Q: The target is holo-[acyl-carrier-protein] synthase from Verrucomicrobiota, with this sequence: MIFGIGTDIVEVDRIRKFCDKFEGKFLNRILLPTEQVYCLNYTDSAPYIAVRFAAKEAIAKAFGIGIGKKLGWHDIEIIREETGKPNVRLHGKAKFLMEKIGSEKIQISLSHTDKYATATAIIEAQSSSN

The starting design is a 75-residue minibinder: ENEEVIEIDYDNGTYARLDKKDKTIKISTKDFSYSFTLKNIESIDEDYFQLIVFYAELYDEEEFKEYVKELKAEQ

The predicted pose of the binder on its target:
């Protein structure tokens, strides 16, 4: 069963301006080190940072909460499987939330252009692999 | 349901509140507290508010007030 669904869209240029203005401070606020290494491996990292920002917001919306002390930016890690498919690794407070609702997995889908980044997150609870 | 208010509360001492009824934004960081109003507050969703709060965490009070003038000019 679907516990929640969240979607988010963000302007890439807004994220780029923050990256340019605040450099590593913004990246450290939003992304875990593994995510930073991945994004900074691209010549233009802004779309990849933006879509991870959108993904974390989408996941928070799927839980029905906002990013803050109950679910922080670093409690959510967007990873790439060996196939290149994006997936979610949860840490700290996010694990607690998943246990509370009886969920084992968050599904995500990511897309971006030069101008916009978007993400959708689905949280399943008590769901089997059907 | 109170979708007229967006609250951000972090363990680092940052607290912020956007109230669409009053058209007010209150932000408190370790360094300062500041309140202001925006006419077109409806254009600010949670994503954008998170970024506004991030400016407040990194700017000093005078720099943040200058940023607020830019926000008001977008009204």
């Amino acid at each position: 069963m679907i516990f929640g669904i969240g979607t988010d869209i963000v302007e890439v240029d807004r994220i780029r301006k923050f990256c340019d203005k605040f450099e590593g401070k913004f990246l450290n606020r939003i992304l875990l080190p593994t995510e930073q290494v991945y994004c900074l491996n691209y010549t233009d990292s802004a779309p990849y940072i933006a879509v991870r920002f959108a993904a974390k917001e989408a996941i928070a919306k799927a839980f029905g909460i906002g990013i803050g002390k109950k679910l922080g930016w670093h409690d959510i890690e967007i990873i790439r499987e060996e196939t290149g498919k994006p997936n979610v690794r949860l840490h700290g407070k996010a694990k607690f939330l998943m246990e509370k609702i009886g969920s084992e997995k968050i599904q995500i889908s990511l897309s971006h252009t030069d101008k916009y980044a978007t993400a959708t997150a689905i949280i399943e609870a008590q769901s089997s692999s059907n | 349901e109170n979708e007229e208010v967006i609250e951000i509360d972090y363990d680092n001492g940052t607290y912020a509140r956007l109230d669409k009824k009053d058209k007010t934004i209150k932000i408190s960081t370790k360094d300062f507290s500041y309140s202001f109003t925006l006419k077109n507050i409806e254009s600010i969703d949670e994503d954008y508010f998170q970024l506004i709060v991030f400016y407040a965490e990194l700017y000093d009070e005078e720099e943040f007030k200058e940023y607020v003038k830019e926000l008001k000019a977008e009204q």

Where on the target does it sit?

A: On a mostly helical surface. The target's F18, F22, F26, F53 and W73 form an aromatic patch, with basic R14 and R29, acidic D8 and E57, and the loop from G66 to K69 nearby. The binder meets it mainly with its first helix and first strand. All structures and outcomes here are predictions, untested by experiment. Each design is compared with the baseline, meaning the best design so far.

Q: The binder's D47, in the helix, lies against the target's F53 and E57 and near its D8. Is the D47T variant predicted to be a stronger binder?

A: Yes, much stronger in the prediction, and it becomes the baseline. Threonine hydrogen-bonds to the target's D8 and packs against D8, V10 and F53. The binder's L51 also gains target I15, and its F54 gains target I30 and W73. Replacing a negative charge between two acids with a hydrogen-bond donor probably relieves repulsion and lets the helix settle.

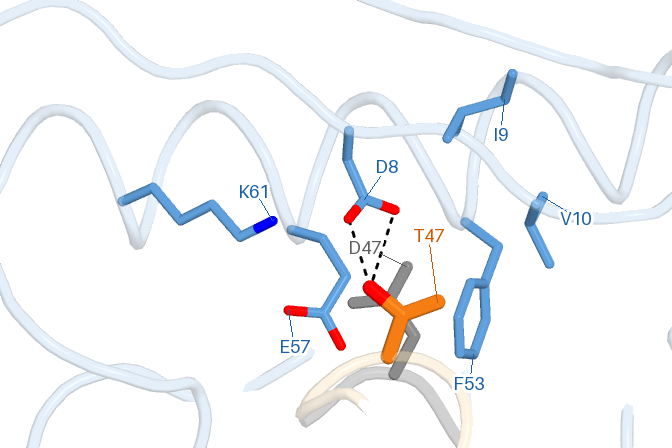
D47T, with the old side chain in gray, the new one in orange, and target residues including D8, V10, F53 and E57 in blue. Each close-up shows one of several predicted models, with close polar atoms joined by dashes; the text follows the consensus of the predictions, so the two can differ.

Q: In the strand, the binder's D9 rests on target K69, with a salt bridge and a backbone hydrogen bond. Hypothetically, would D9Q make binding worse or better?

A: Neither, as modelled, so the baseline stays. The backbone bond survives, while the salt bridge goes and neither this residue nor the binder's D11 packs against K69. The charge pair seems to add little.

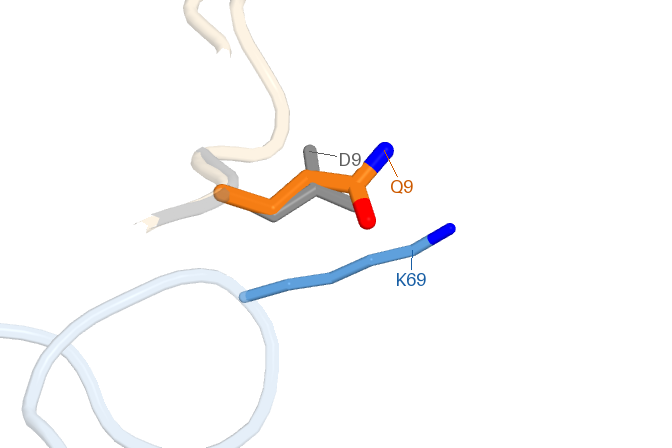
D9Q beside the target's K69.

Q: The binder's Y55, in the helix, touches target F18 and F22. Any predicted binding benefit from Y55F?

A: None. It's a predicted liability and is dropped. Phenylalanine keeps both contacts and adds target K21. Nearby, binder F54 trades target I30 and W73 for F22, binder L58 reaches target K25, and binder Y59 hydrogen-bonds to K21. The helix may sit less favorably, but these mixed changes give no clear cause.

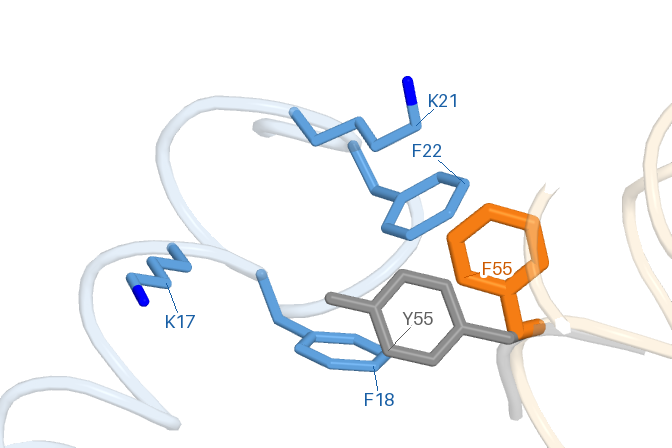
Y55F with the target's F18, K21 and F22.

Q: Near the helix's end, the binder's L58 touches only target F22 in the baseline. Does L58F reduce predicted binding?

A: No, it increases predicted binding, and L58F joins D47T in the baseline. The ring reaches the target's F18, F22, K25, F26 and R29. In this setting, a broad, flat side chain may fit better among the aromatic rings and the hydrocarbon stems of the basic residues.

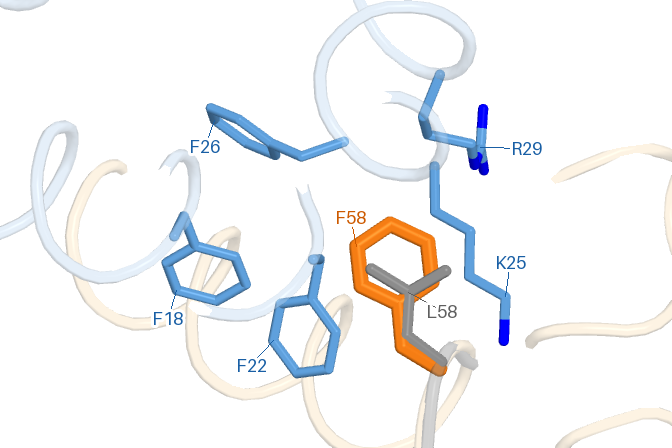
L58F among the target's F18, F22, K25, F26 and R29.

Q: The binder's E46, early in the helix, sits near the like charge of target E57. What would you expect from E46R?

A: Expect roughly unchanged binding, so the baseline keeps E46. Arginine removes that pairing of acids and touches target G66. Apparently some like-charge neighbors cost little, perhaps because a long side chain can turn toward water.

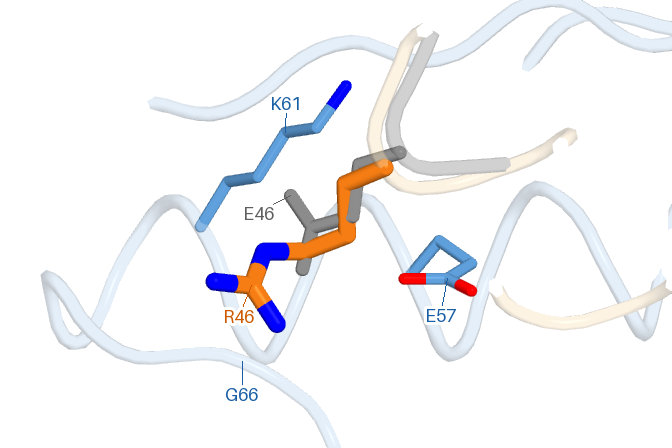
E46R near the target's E57, K61 and G66.

Q: In mid-helix, the binder's L51 nestles among target R14, I15, F18, F26 and F53. Is the L51V variant a stronger binder in the prediction?

A: No, it's predicted to be weaker, and leucine stays. Valine retains only target R14 and F18, although binder F54 picks up target F53. The shorter side chain probably underfills the hydrophobic pocket, and valine is also less suited to a helix.

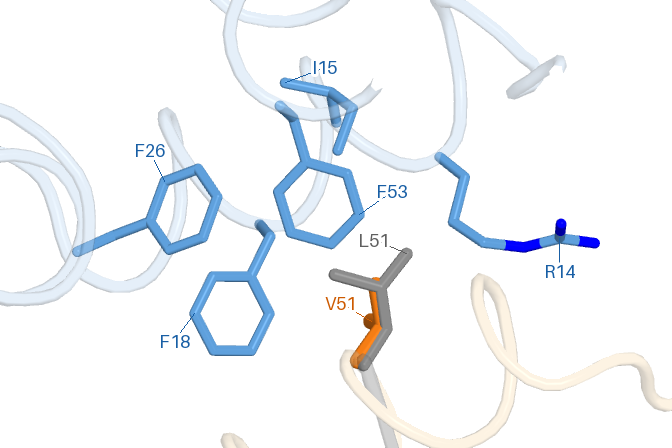
L51V with the target's R14, I15, F18, F26 and F53.

Q: Take that same leucine in its pocket. Hypothetically, would L51K make binding worse or better?

A: Far worse, by the prediction, and it is set aside. The binder cannot be placed reliably on the target, so there are no new contacts to describe. The likely trouble is the cost of burying a charge among hydrophobic residues, beside the target's positive R14.

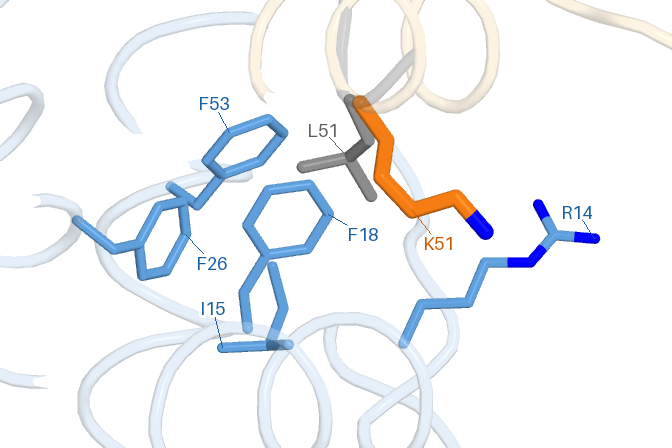
L51K laid onto the baseline's pose, with the target's R14, I15, F18, F26 and F53.

Q: The binder's D11, in a loop, touches target K69 and forms a salt bridge with target K93. Any predicted benefit from D11S?

A: No benefit and no harm are predicted, and the baseline stands. Serine only grazes the two lysines. Water may compete well for these charges, leaving the salt bridge little net value.

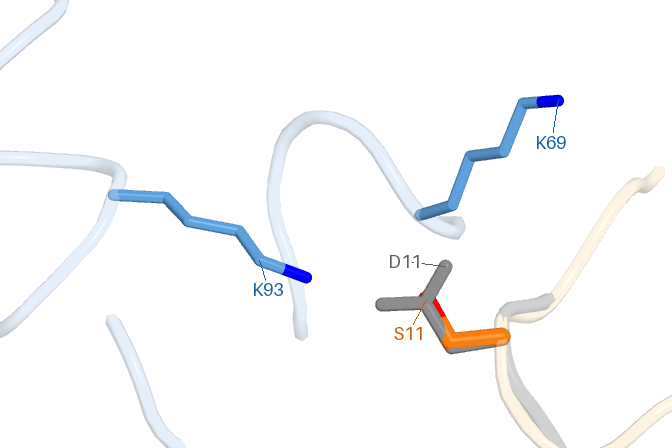
D11S beside the target's K69 and K93.

Q: The binder's Y10, on the strand, lies against target R29, I67, G68 and W73, and hydrogen-bonds to W73. Does Y10L reduce modelled binding?

A: Yes, it sharply reduces modelled binding, so tyrosine stays. Leucine makes only glancing contact with target R29, I67, G68 and K69, and the hydrogen bond is gone. The site probably needs the ring's reach, its hydroxyl or both; this mutation removes them together.

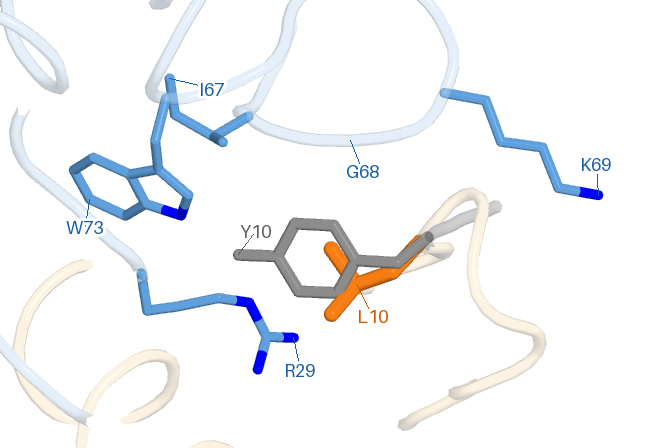
Y10L with the target's R29, I67, G68, K69 and W73.

Q: The binder's Y48, in the helix, leans on target R14. What would you expect if Y48N were applied?

A: Expect about the same binding, with no change of baseline. Asparagine hydrogen-bonds to R14, while binder L51 loses touch with target I15 and F26. The new polar contact may offset the lost packing.

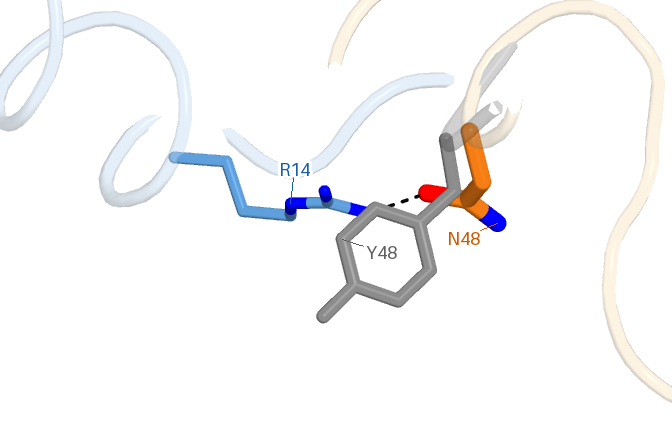
Y48N next to the target's R14.

Q: The binder's F54, also in the helix, contacts target F18, F26, R29, I30 and W73. Is the F54R variant predicted to bind more strongly?

A: No, it's predicted to be a far weaker binder and is dropped. No dependable bound arrangement emerges. Presumably arginine's charge is poorly accommodated on this largely nonpolar surface, where the target's R29 is already positive.

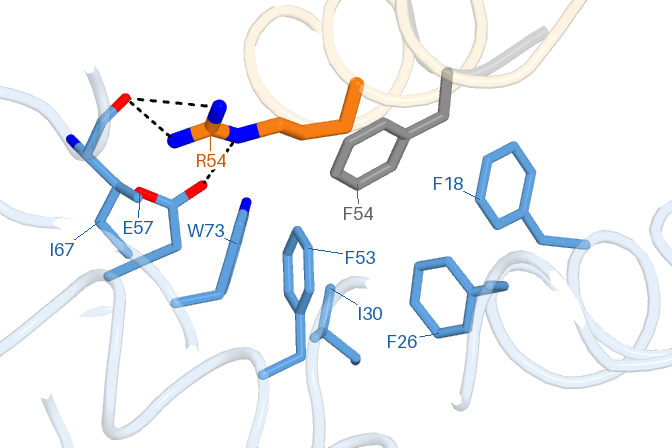
F54R with target residues including F18, F26, I30, F53 and W73.

Q: The binder's Y55 still touches target F18 and F22, but now has F58 a helical turn away. Hypothetically, would Y55F make this baseline worse or better at binding?

A: Much worse, as computed, and it is not kept. Phenylalanine touches the same two residues, while binder F58 loses target F18. The neighboring rings may compete for space, but so small a contact change does not explain so large a drop.

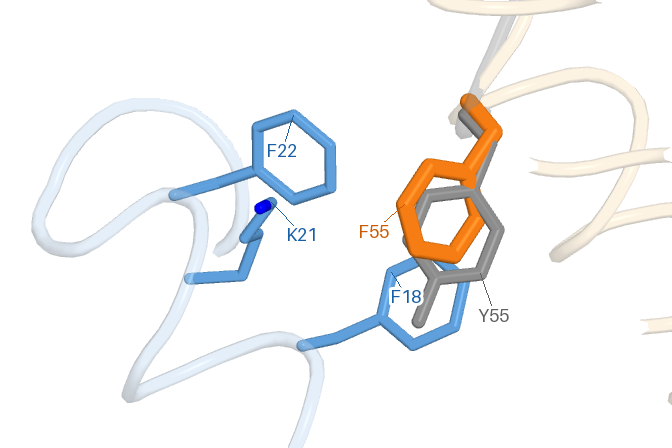
Y55F in the design carrying F58, with the target's F18, K21 and F22.

Q: For that same tyrosine against target F18 and F22, any predicted binding benefit from Y55A?

A: Yes, a predicted benefit, and Y55A enters the baseline alongside D47T and L58F. Alanine touches only target F18. Binder L51 loses target R14, and binder F54 and F58 both lose F18, so added contact cannot account for the gain. Alanine favors helices and may ease crowding among the rings. It also lacks a hydroxyl, so the loss of that group alone is unlikely to explain Y55F.

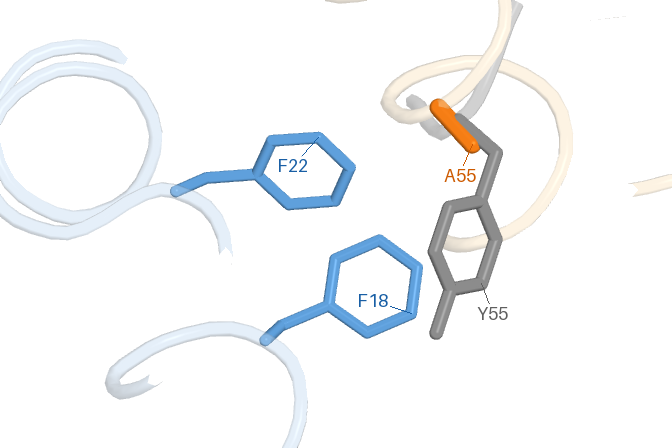
Y55A beside the target's F18 and F22.

Q: The binder's E1, at the tip of the chain, has no lasting contact with the target. Does E1F reduce predicted binding?

A: No, predicted binding holds, and the baseline is unchanged. Phenylalanine finds no stable partner on the target either, which is probably why such different chemistry matters so little.

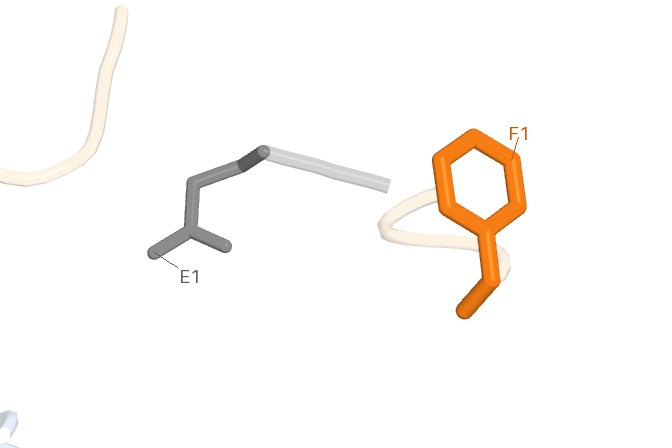
E1F, with the old binder laid onto the new pose and no target residue close enough to draw.

Q: The binder's D9 still has its packing, salt bridge and backbone hydrogen bond with target K69. What would you expect from D9N?

A: Expect roughly unchanged binding, so D9 remains. Like glutamine, asparagine keeps just the backbone bond. Both results suggest that the negative charge is dispensable here.

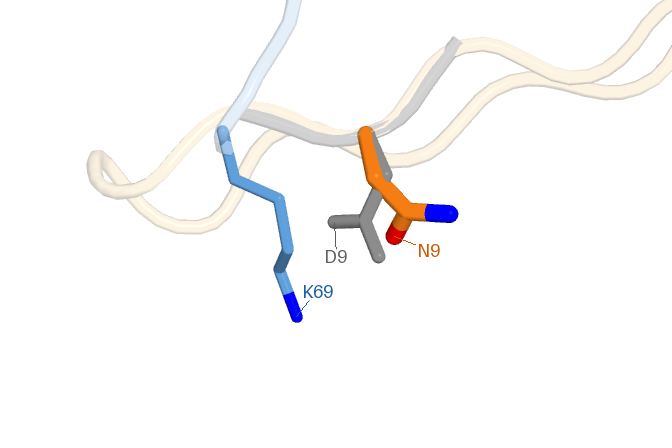
D9N beside the target's K69.

Q: The binder's F58 now lies against target F22, K25, F26 and R29. Is the F58Q variant a stronger binder as modelled?

A: No, it's predicted to bind about as well, and F58 stays. Glutamine touches only target F22. Binder L51 regains target R14, binder F54 trades target I30 and W73 for F18, and binder D45 approaches the like charge of target D8. Repacking may compensate for the missing ring, or the ring may matter less with alanine at binder position 55.

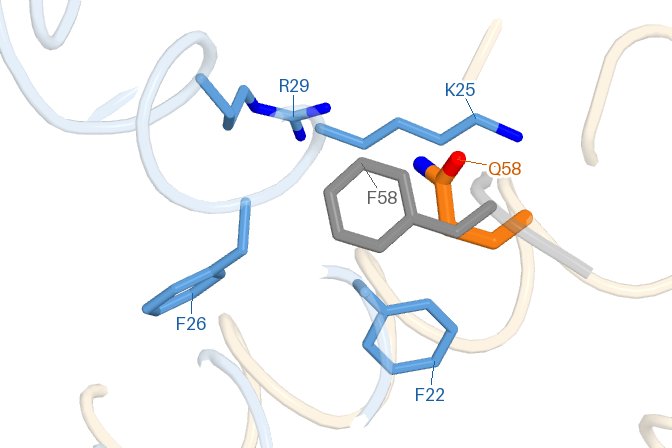
F58Q with the target's F22, K25, F26 and R29.

Q: The binder's I8, in the strand, just brushes target I67. Hypothetically, would I8V make binding worse or better?

A: Neither better nor worse in the prediction, so the baseline holds. Valine brushes I67 too. Both residues suit a strand, and the missing methyl group probably does little at the interface.

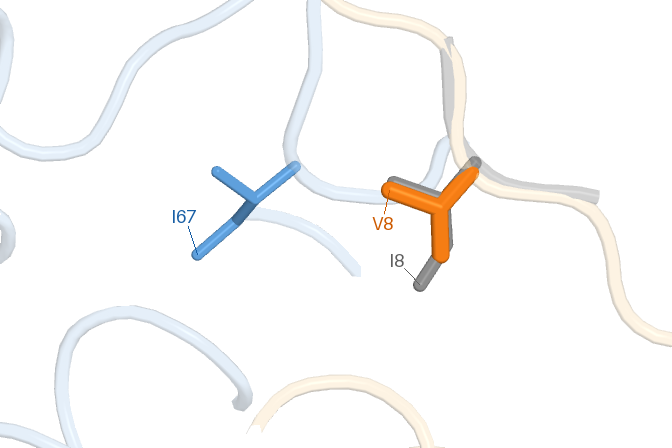
I8V near the target's I67.

Q: In this baseline, the binder's F54 contacts target F26, R29, I30 and W73. Any predicted benefit from F54L?

A: No benefit, no harm, as modelled, and F54 is retained. Leucine keeps target F26 and R29 but loses I30 and W73. Taken with F54R, this suggests that hydrophobic character matters more here than an aromatic ring.

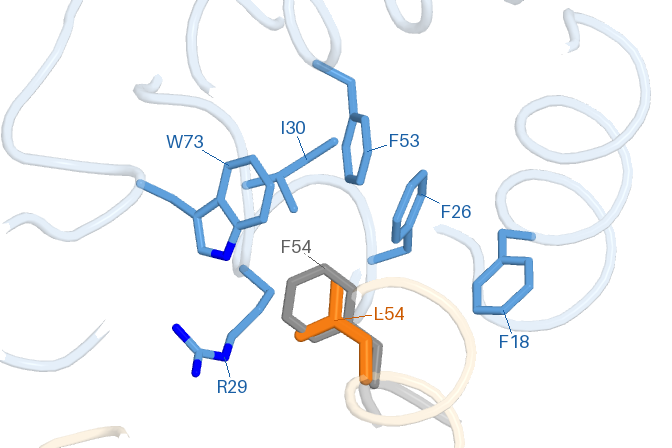
F54L among the target's F18, F26, R29, I30, F53 and W73.

Q: Which design ranks best overall?

A: The one carrying D47T, Y55A and L58F: ENEEVIEIDYDNGTYARLDKKDKTIKISTKDFSYSFTLKNIESIDETYFQLIVFAAEFYDEEEFKEYVKELKAEQ

It is predicted to bind far better than the start, and its interface is modelled with confidence.

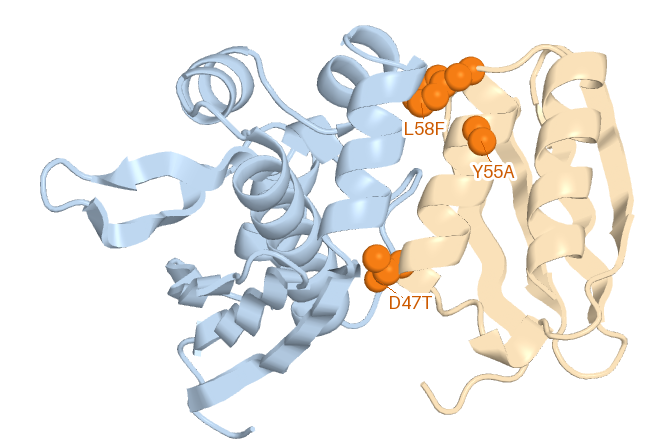
The whole final complex, with the target in pale blue, the binder in pale orange, and the side chains changed by D47T, Y55A and L58F as orange spheres.

Q: So what does this target want from a binder?

A: The predictions favor a hydrophobic helix face on the target's aromatic patch, supported by the binder's Y10 against target W73 and the nearby loop. On that helix, position 51 does best with leucine, and 54 accepts phenylalanine or leucine. Position 47 favors small, neutral threonine, which can hydrogen-bond to target D8. At binder position 55, alanine outranks tyrosine. At 58, phenylalanine outranks leucine, though glutamine does about as well as phenylalanine once A55 is present.

The binder's positions 1, 8, 9, 11, 46 and 48 tolerate the mutations tried, including those that remove a salt bridge to target K69 or K93. What the predictions disfavor in the binder is an acid at 47, a positive charge at 51 or 54, shortening 51 to valine, leucine in place of Y10, and phenylalanine at 55.